Mutations in a nanobody designed against an EthD family reductase

Target, an EthD family reductase from Sphingomonadales: MATISVIYPQGEQAEFDFEYYQSQHLPLLTQRWGPMLAGVEALRGTATPDGREAPYLAIALLRFTSIEALKAATGGEHAAEIFADIPKFTNVRPIVQINEQVPYPARPRGLSA

Starting nanobody, numbered sequentially along the chain: QVKLEESGGGLVQAGRSLRLSCAASEHTWNGWLMGWFRQAPGKERESVAVIITVFGITSYADSVKGRFTISRDNAKKTLYLQMNSLKPEDTAVYYCAALDLRRREYDSWGQGTQVTVSS

Backbone model:
């Protein structure tokens, strides 16, 4: 399981059009890369735990079925289209990195009441 | 101030090659997108090749795929367009441009360099 994280830092005069992002950008991404994706999670920053301004406007996690799928997607014919769409919803330069999952410890089946 | 400066145009026979260069300032070099555009007489400016600068992801117009290659030299802050197997229909003024993500628009354009391909 290989994941691309796309992180949009908060900043002065930062703009982020969440309506376009939700209705246009995320559908574009899933339509073009859908066969290679295991999941997409998009998060809107609201606050720090102590109520201060969130340091990141948005965080997206793009889970690919494998590292090979990730390489095919980012090296394929649709990558430029997807990344060139970013100026349509934000003036924030994203921080992008490739990640692997850190395995979780085993959990008991069910919880005690 | 000069942000982008194209060079390398000229007259060339069909089937030959030419390499265009675009020197960029540091701010323009760090733009989200850079690209080559062209405009033939009486036609609208069209995209030829684009690069997402931080990822090296490239895209080409169908009419130039397999013949043209966009590339970057970070040390020289220079964008290149290698044009192989040139055709008379490639005749145009070629411009480089950079998209400033903060303004969300191509706000830097060169003056252009003429490419003329004779048959």
């Amino acid at each position: 399981m290989a994941t691309i994280s796309v992180i949009y830092p908060q900043g002065e005069q930062a703009e982020f059009d969440f309506e376009y992002y939700q209705s246009q950008h995320l559908p574009l991404l899933t339509q073009r890369w859908g066969p290679m994706l295991a999941g997409v999670e998009a998060l809107r920053g609201t606050a720090t735990p102590d109520g201060r301004e969130a340091p990141y406007l948005a965080i997206a996690l793009l889970r690919f079925t494998s590292i090979e799928a990730l390489k095919a997607a980012t090296g394929g014919e649709h990558a430029a289209e997807i990344f060139a769409d970013i100026p349509k919803f934000t003036n924030v330069r994203p921080i992008v990195q490739i990640n692997e999952q850190v395995p979780y410890p085993a959990r008991p089946r069910g919880l005690s009441a | 101030q000069v942000k982008l400066e194209e060079s390398g145009g000229g007259l060339v026979q069909a089937g030959r090659s030419l390499r265009l260069s675009c020197a960029a300032s540091e701010h323009t070099w760090n733009g989200w997108l850079m690209g080559w555009f062209r405009q033939a007489p009486g036609k609208e400016r069209e995209s030829v090749a684009v690069i997402i600068t931080v990822f090296g992801i490239t895209s080409y117009a169908d009419s130039v795929k397999g013949r043209f290659t966009i590339s970057r030299d970070n040390a020289k802050k220079t964008l290149y367009l290698q044009m192989n197997s040139l055709k008379p229909e490639d005749t145009a003024v070629y411009y480089c441009a950079a998209l400033d993500l903060r303004r969300r628009e191509y706000d830097s354009w060169g003056q252009g360099t003429q490419v003329t391909v004779s048959s």

All structures and binding changes described here are computational predictions, and none has been observed experimentally.

Variant 1. G31E adds an acidic side chain in CDR1, where the glycine makes only marginal contact with target R93. Predicted affinity is essentially unchanged, and the starting design remains the parent, the best design so far. E31 also just grazes R93. Although the charges are complementary, no salt bridge forms, perhaps because the side chain is poorly placed to reach the arginine.

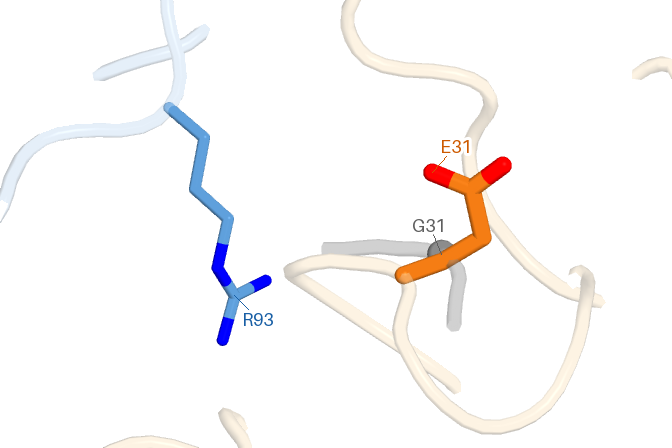
G31E beside target R93, with the old side chain in gray, the new one in orange and target residues in blue. Throughout, dashed lines are the polar contacts of just the one model drawn; the text follows the consensus of the predictions, so the two can differ.

Variant 2. R104P replaces a CDR3 arginine that forms a salt bridge with target E15 and lies against P87, T90 and N91. Predicted affinity falls sharply, and the mutation is dropped. The variant cannot be placed reliably on the target. Proline has neither the charge nor the reach of arginine, and its ring may also distort the loop.

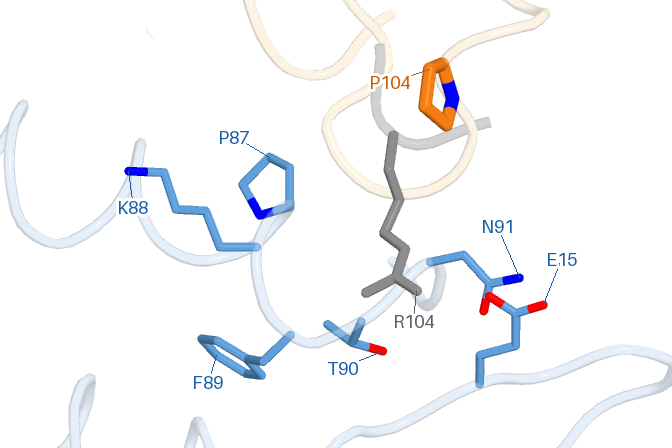
R104P laid onto the parent's pose, with target E15, P87, K88, F89, T90 and N91.

Variant 3. F55P changes a CDR2 phenylalanine that rests on target F83 and V96. The modelled interface deteriorates, so F55 stays. P55 makes no consistent contact with the target. The likely cost is the loss of an aromatic ring covering this hydrophobic patch, though proline's backbone restrictions could contribute.

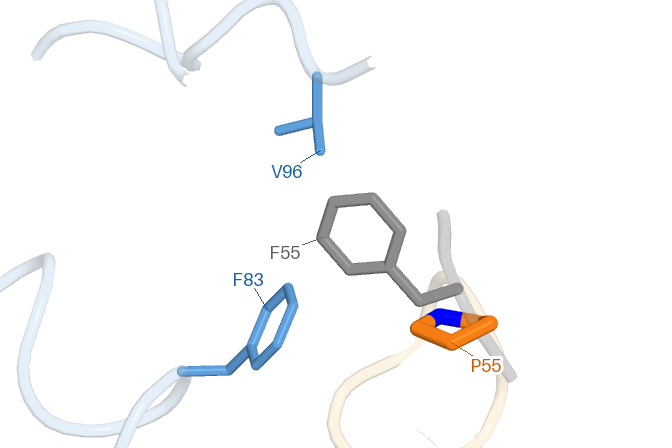
F55P with target F83 and V96.

Variant 4. L101S substitutes a small polar residue for the CDR3 leucine that sits among target P87, N91, V92 and R93. The result is a large predicted loss, and the parent is retained. No dependable binding geometry emerges. Serine is probably too short and polar to fill the space that leucine occupies against the proline and the following loop.

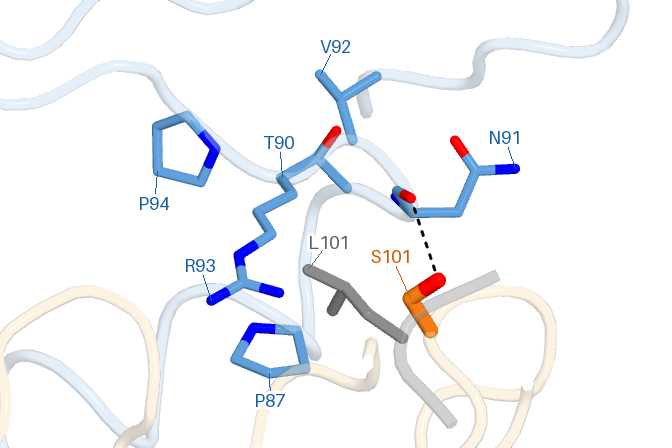
L101S with target P87, T90, N91, V92, R93 and P94.

Variant 5. G31A adds a methyl group to the CDR1 glycine at the edge of target R93. Predicted affinity rises, and this variant becomes the parent. A31 itself still only brushes R93. The new contacts are in CDR3, where binder R104 gains hydrogen bonds to the backbone of target P87 and K88 and meets F89. Alanine may restrict the flexible CDR1 backbone and help the binder settle, but the local contacts do not explain the gain.

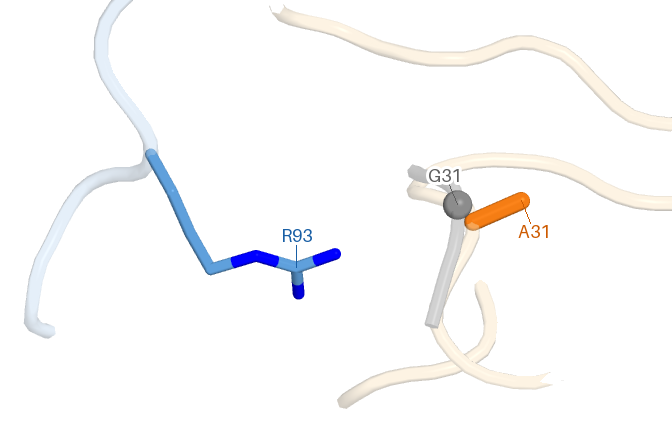
G31A with target R93.

Variant 6. R104K exchanges one basic residue for another in CDR3. The parent's arginine pairs with target E15, hydrogen-bonds to the backbone of P87 and K88, and contacts P87, F89, T90 and N91. The variant scores far below the parent in predicted affinity and is discarded. K104 touches only N91. Binder L101 also loses target V92, and binder R102 loses a hydrogen bond to the backbone of target E12. Positive charge alone appears insufficient: arginine's flat guanidinium group can donate hydrogen bonds over a span that lysine's amine cannot match.

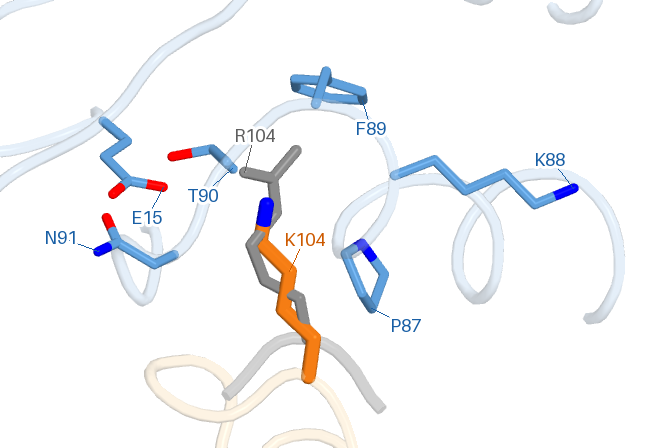
R104K with target E15, P87, K88, F89, T90 and N91.

Variant 7. A31F puts an aromatic ring in place of the CDR1 alanine that skims target R93. Predicted affinity decreases, and A31 is kept. F31 gets no more purchase on R93, while binder R102 loses its bond to target E12 and binder R104 loses contact with target F89. The extra bulk finds no useful surface and may slightly disturb how the binder sits.

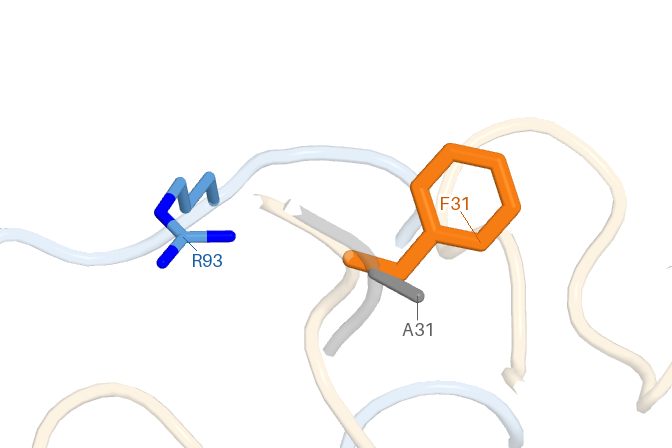
A31F with target R93.

Variant 8. L99K introduces a charge at a CDR3 leucine that leans on target P87. The modelled interface deteriorates severely, and the mutation is rejected. The model yields no trustworthy arrangement of the complex. A long, charged side chain may be hard to accommodate against the nonpolar proline ring, particularly with target K88 next door.

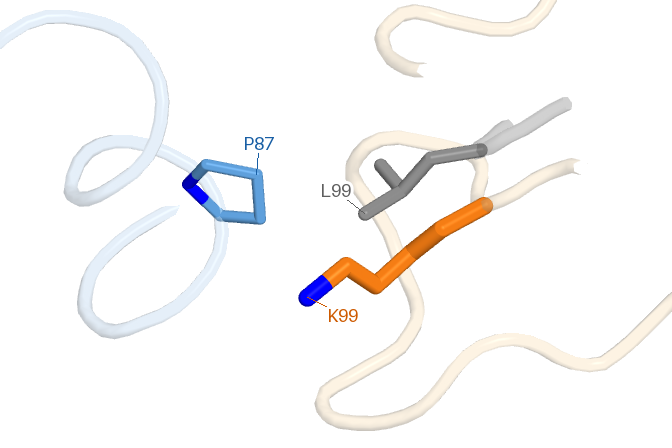
L99K with target P87.

Variant 9. L99V shortens the same leucine, the neighbour of target P87, while keeping it hydrophobic. This gives a predicted loss, leaving the parent unchanged. V99 still reaches P87, but the contact of binder L101 with target V92 and the bond from binder R102 to target E12 disappear. Valine branches closer to the backbone than leucine, which may alter the shape of CDR3.

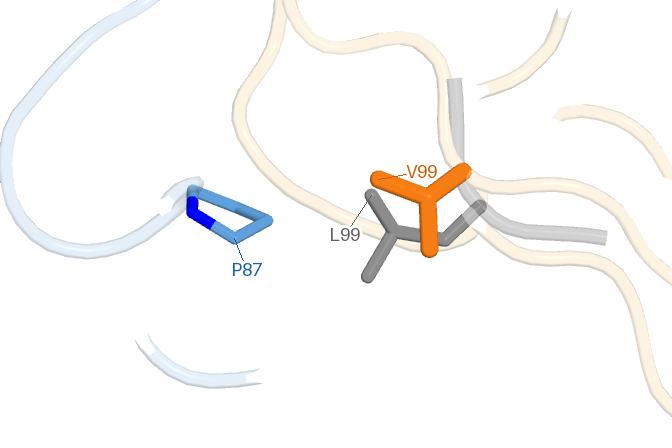
L99V with target P87.

Variant 10. R104A trims the CDR3 arginine to a methyl group, removing the side chain that links target E15 with the stretch from P87 to N91. Predicted affinity falls steeply, and R104 is retained. The binder's placement becomes uncertain. Since alanine lacks proline's backbone constraints, this suggests that losing the arginine side chain is enough to account for the R104P result too.

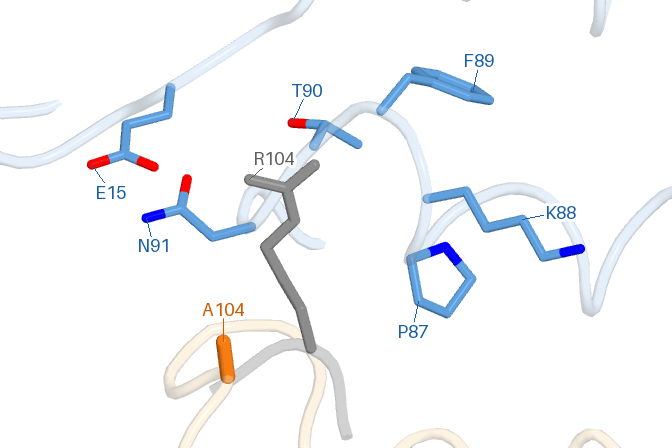
R104A with target E15, P87, K88, F89, T90 and N91.

Variant 11. V54D places an acid in CDR2, where the valine has only a glancing contact with target R93. The modelled interface improves, and the variant, now carrying G31A+V54D, becomes the parent. D54 forms a salt bridge with R93, and binder T53 and the backbone of binder A31 gain hydrogen bonds to the same arginine. The carboxylate probably holds R93 where these other groups can reach it. The contrast with G31E suggests that a complementary charge helps only when suitably positioned.

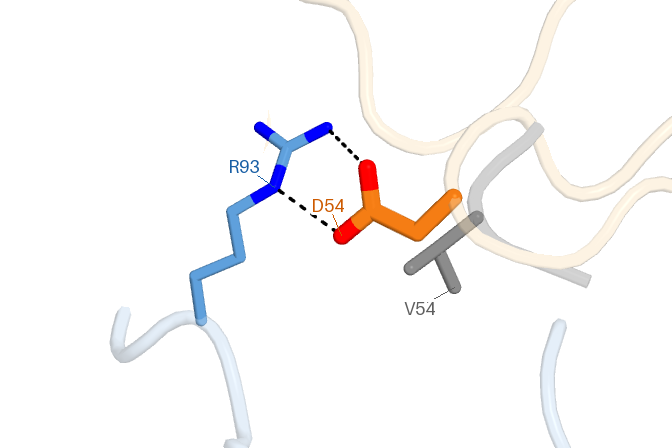
V54D with target R93.

Variant 12. I52P alters a CDR2 isoleucine that, in the parent, lies against target F83 and A84. A large predicted loss follows, and I52 stays. P52 keeps only F83, and the binder shifts on the target. Binder W32 and F55 lose their packing against F83, and binder I57 loses target A79. New contacts from binder L33, V50 and I57 to target F83, A80 and T74, respectively, do not compensate. Proline probably reshapes CDR2 and disrupts the hydrophobic cluster around F83.

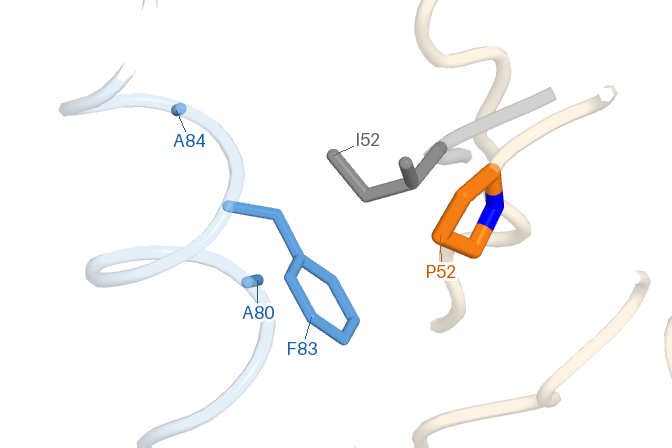
I52P with target A80, F83 and A84.

Variant 13. L99N replaces the CDR3 leucine on target P87 with a neutral polar residue of similar shape. Predicted affinity holds about level, and the mutation is not carried forward. N99 maintains contact with P87. Binder R104 now touches target K88, and binder E105 forms a salt bridge with it. Against this, R104 loses its salt bridge to target E15, binder L101 loses V92, and binder R102 loses E12. These changes may roughly cancel. Because asparagine is tolerated where valine and lysine are not, leucine-like shape without charge seems more important here than hydrophobicity.

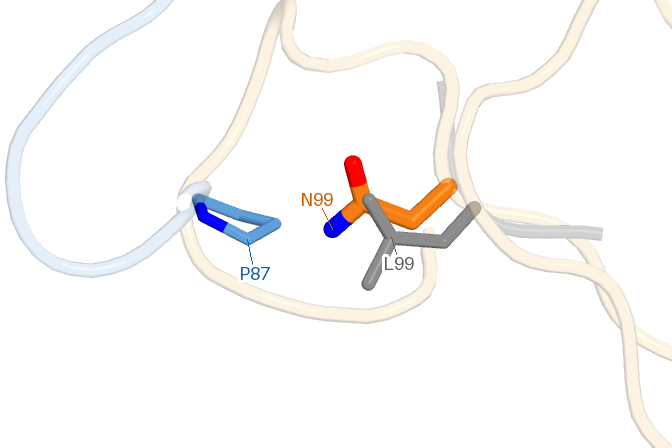
L99N with target P87.

Variant 14. S59D changes a CDR2 serine that is only just within reach of target A80. There is no appreciable change in predicted affinity, so S59 remains. D59 makes fuller contact with A80, but an alanine side chain offers a carboxylate neither a charge partner nor a hydrogen bond, which may be why the contact adds nothing.

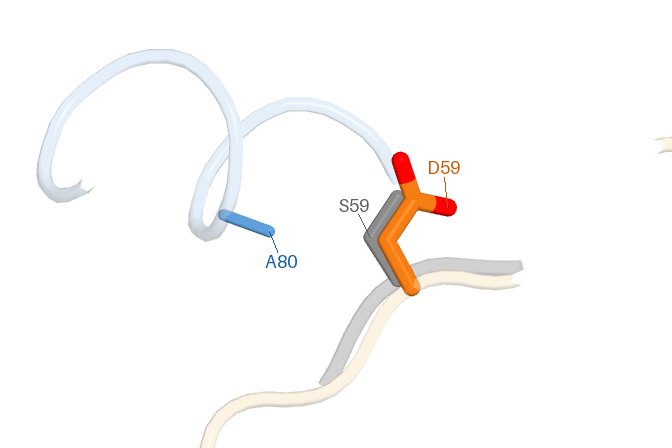
S59D with target A80.

Variant 15. R104L puts a hydrophobic side chain in place of the CDR3 arginine that engages target E15 and P87 through N91. Predicted affinity decreases, and the parent stands. L104 has only a faint contact with target K88, and binder L101 and R102 again lose V92 and E12, respectively. Leucine cannot supply the salt bridge or the side-chain hydrogen bonds. The contacts do not explain why this predicted loss is milder than that with lysine.

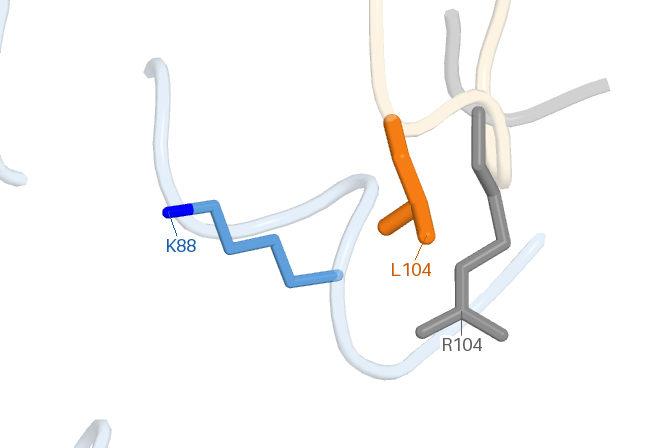
R104L with target K88, with the parent laid onto the variant's pose.

Variant 16. I57F enlarges a CDR2 residue that covers target A79, A80 and F83. The variant scores above the parent in predicted affinity and replaces it. F57 keeps those contacts and extends to target T74, while binder I52 regains contact with A80. The small alanine side chains probably leave room for a broad ring, which covers more of the helical surface than isoleucine does.

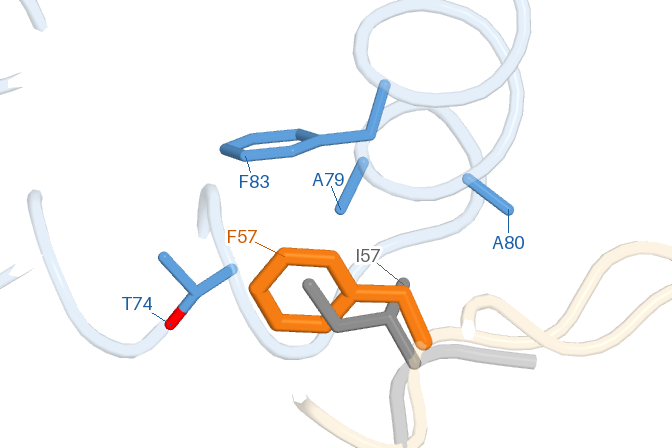
I57F with target T74, A79, A80 and F83.

The best design overall carries G31A+V54D+I57F. Its predicted affinity is far above that of the starting nanobody, and its interface is modelled with confidence.

Final nanobody: QVKLEESGGGLVQAGRSLRLSCAASEHTWNAWLMGWFRQAPGKERESVAVIITDFGFTSYADSVKGRFTISRDNAKKTLYLQMNSLKPEDTAVYYCAALDLRRREYDSWGQGTQVTVSS

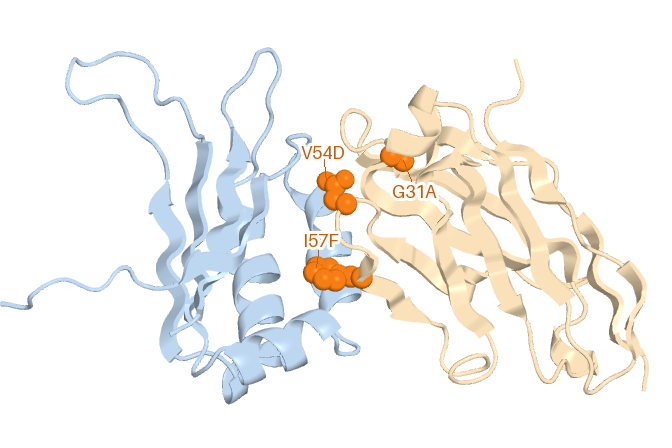
The final complex, with the target in pale blue, the binder in pale orange and side chains that differ from the start as orange spheres.

For this target, the predictions favor hydrophobic cover over the helical surface around F83, with well-placed polar groups on the adjoining loops. Binder W32, I52, F55 and F57 surround target F83, with aromatic rings at 55 and 57 reaching V96 and T74, respectively. W32 also hydrogen-bonds to the F83 backbone and contacts I86, P87, R93 and P94, although it was never varied. In CDR3, leucine is favored over serine at 101, between target I86, P87 and the N91 to R93 loop, and position 99 suits leucine or the similarly shaped asparagine.

Among the polar contacts, the predictions favor arginine at binder position 104, facing target E15 and the backbone of P87 and K88; no replacement tried matches it. Target R93 is best served by aspartate at binder position 54, supported by T53 and the backbone of N30 and A31, with alanine the preferred residue at 31. The changes to avoid are proline at 52 or 55, lysine or valine at 99, serine at 101, phenylalanine at 31 and the loss of R104. Acids at 31 or 59, where they find no charge partner, bring no predicted gain.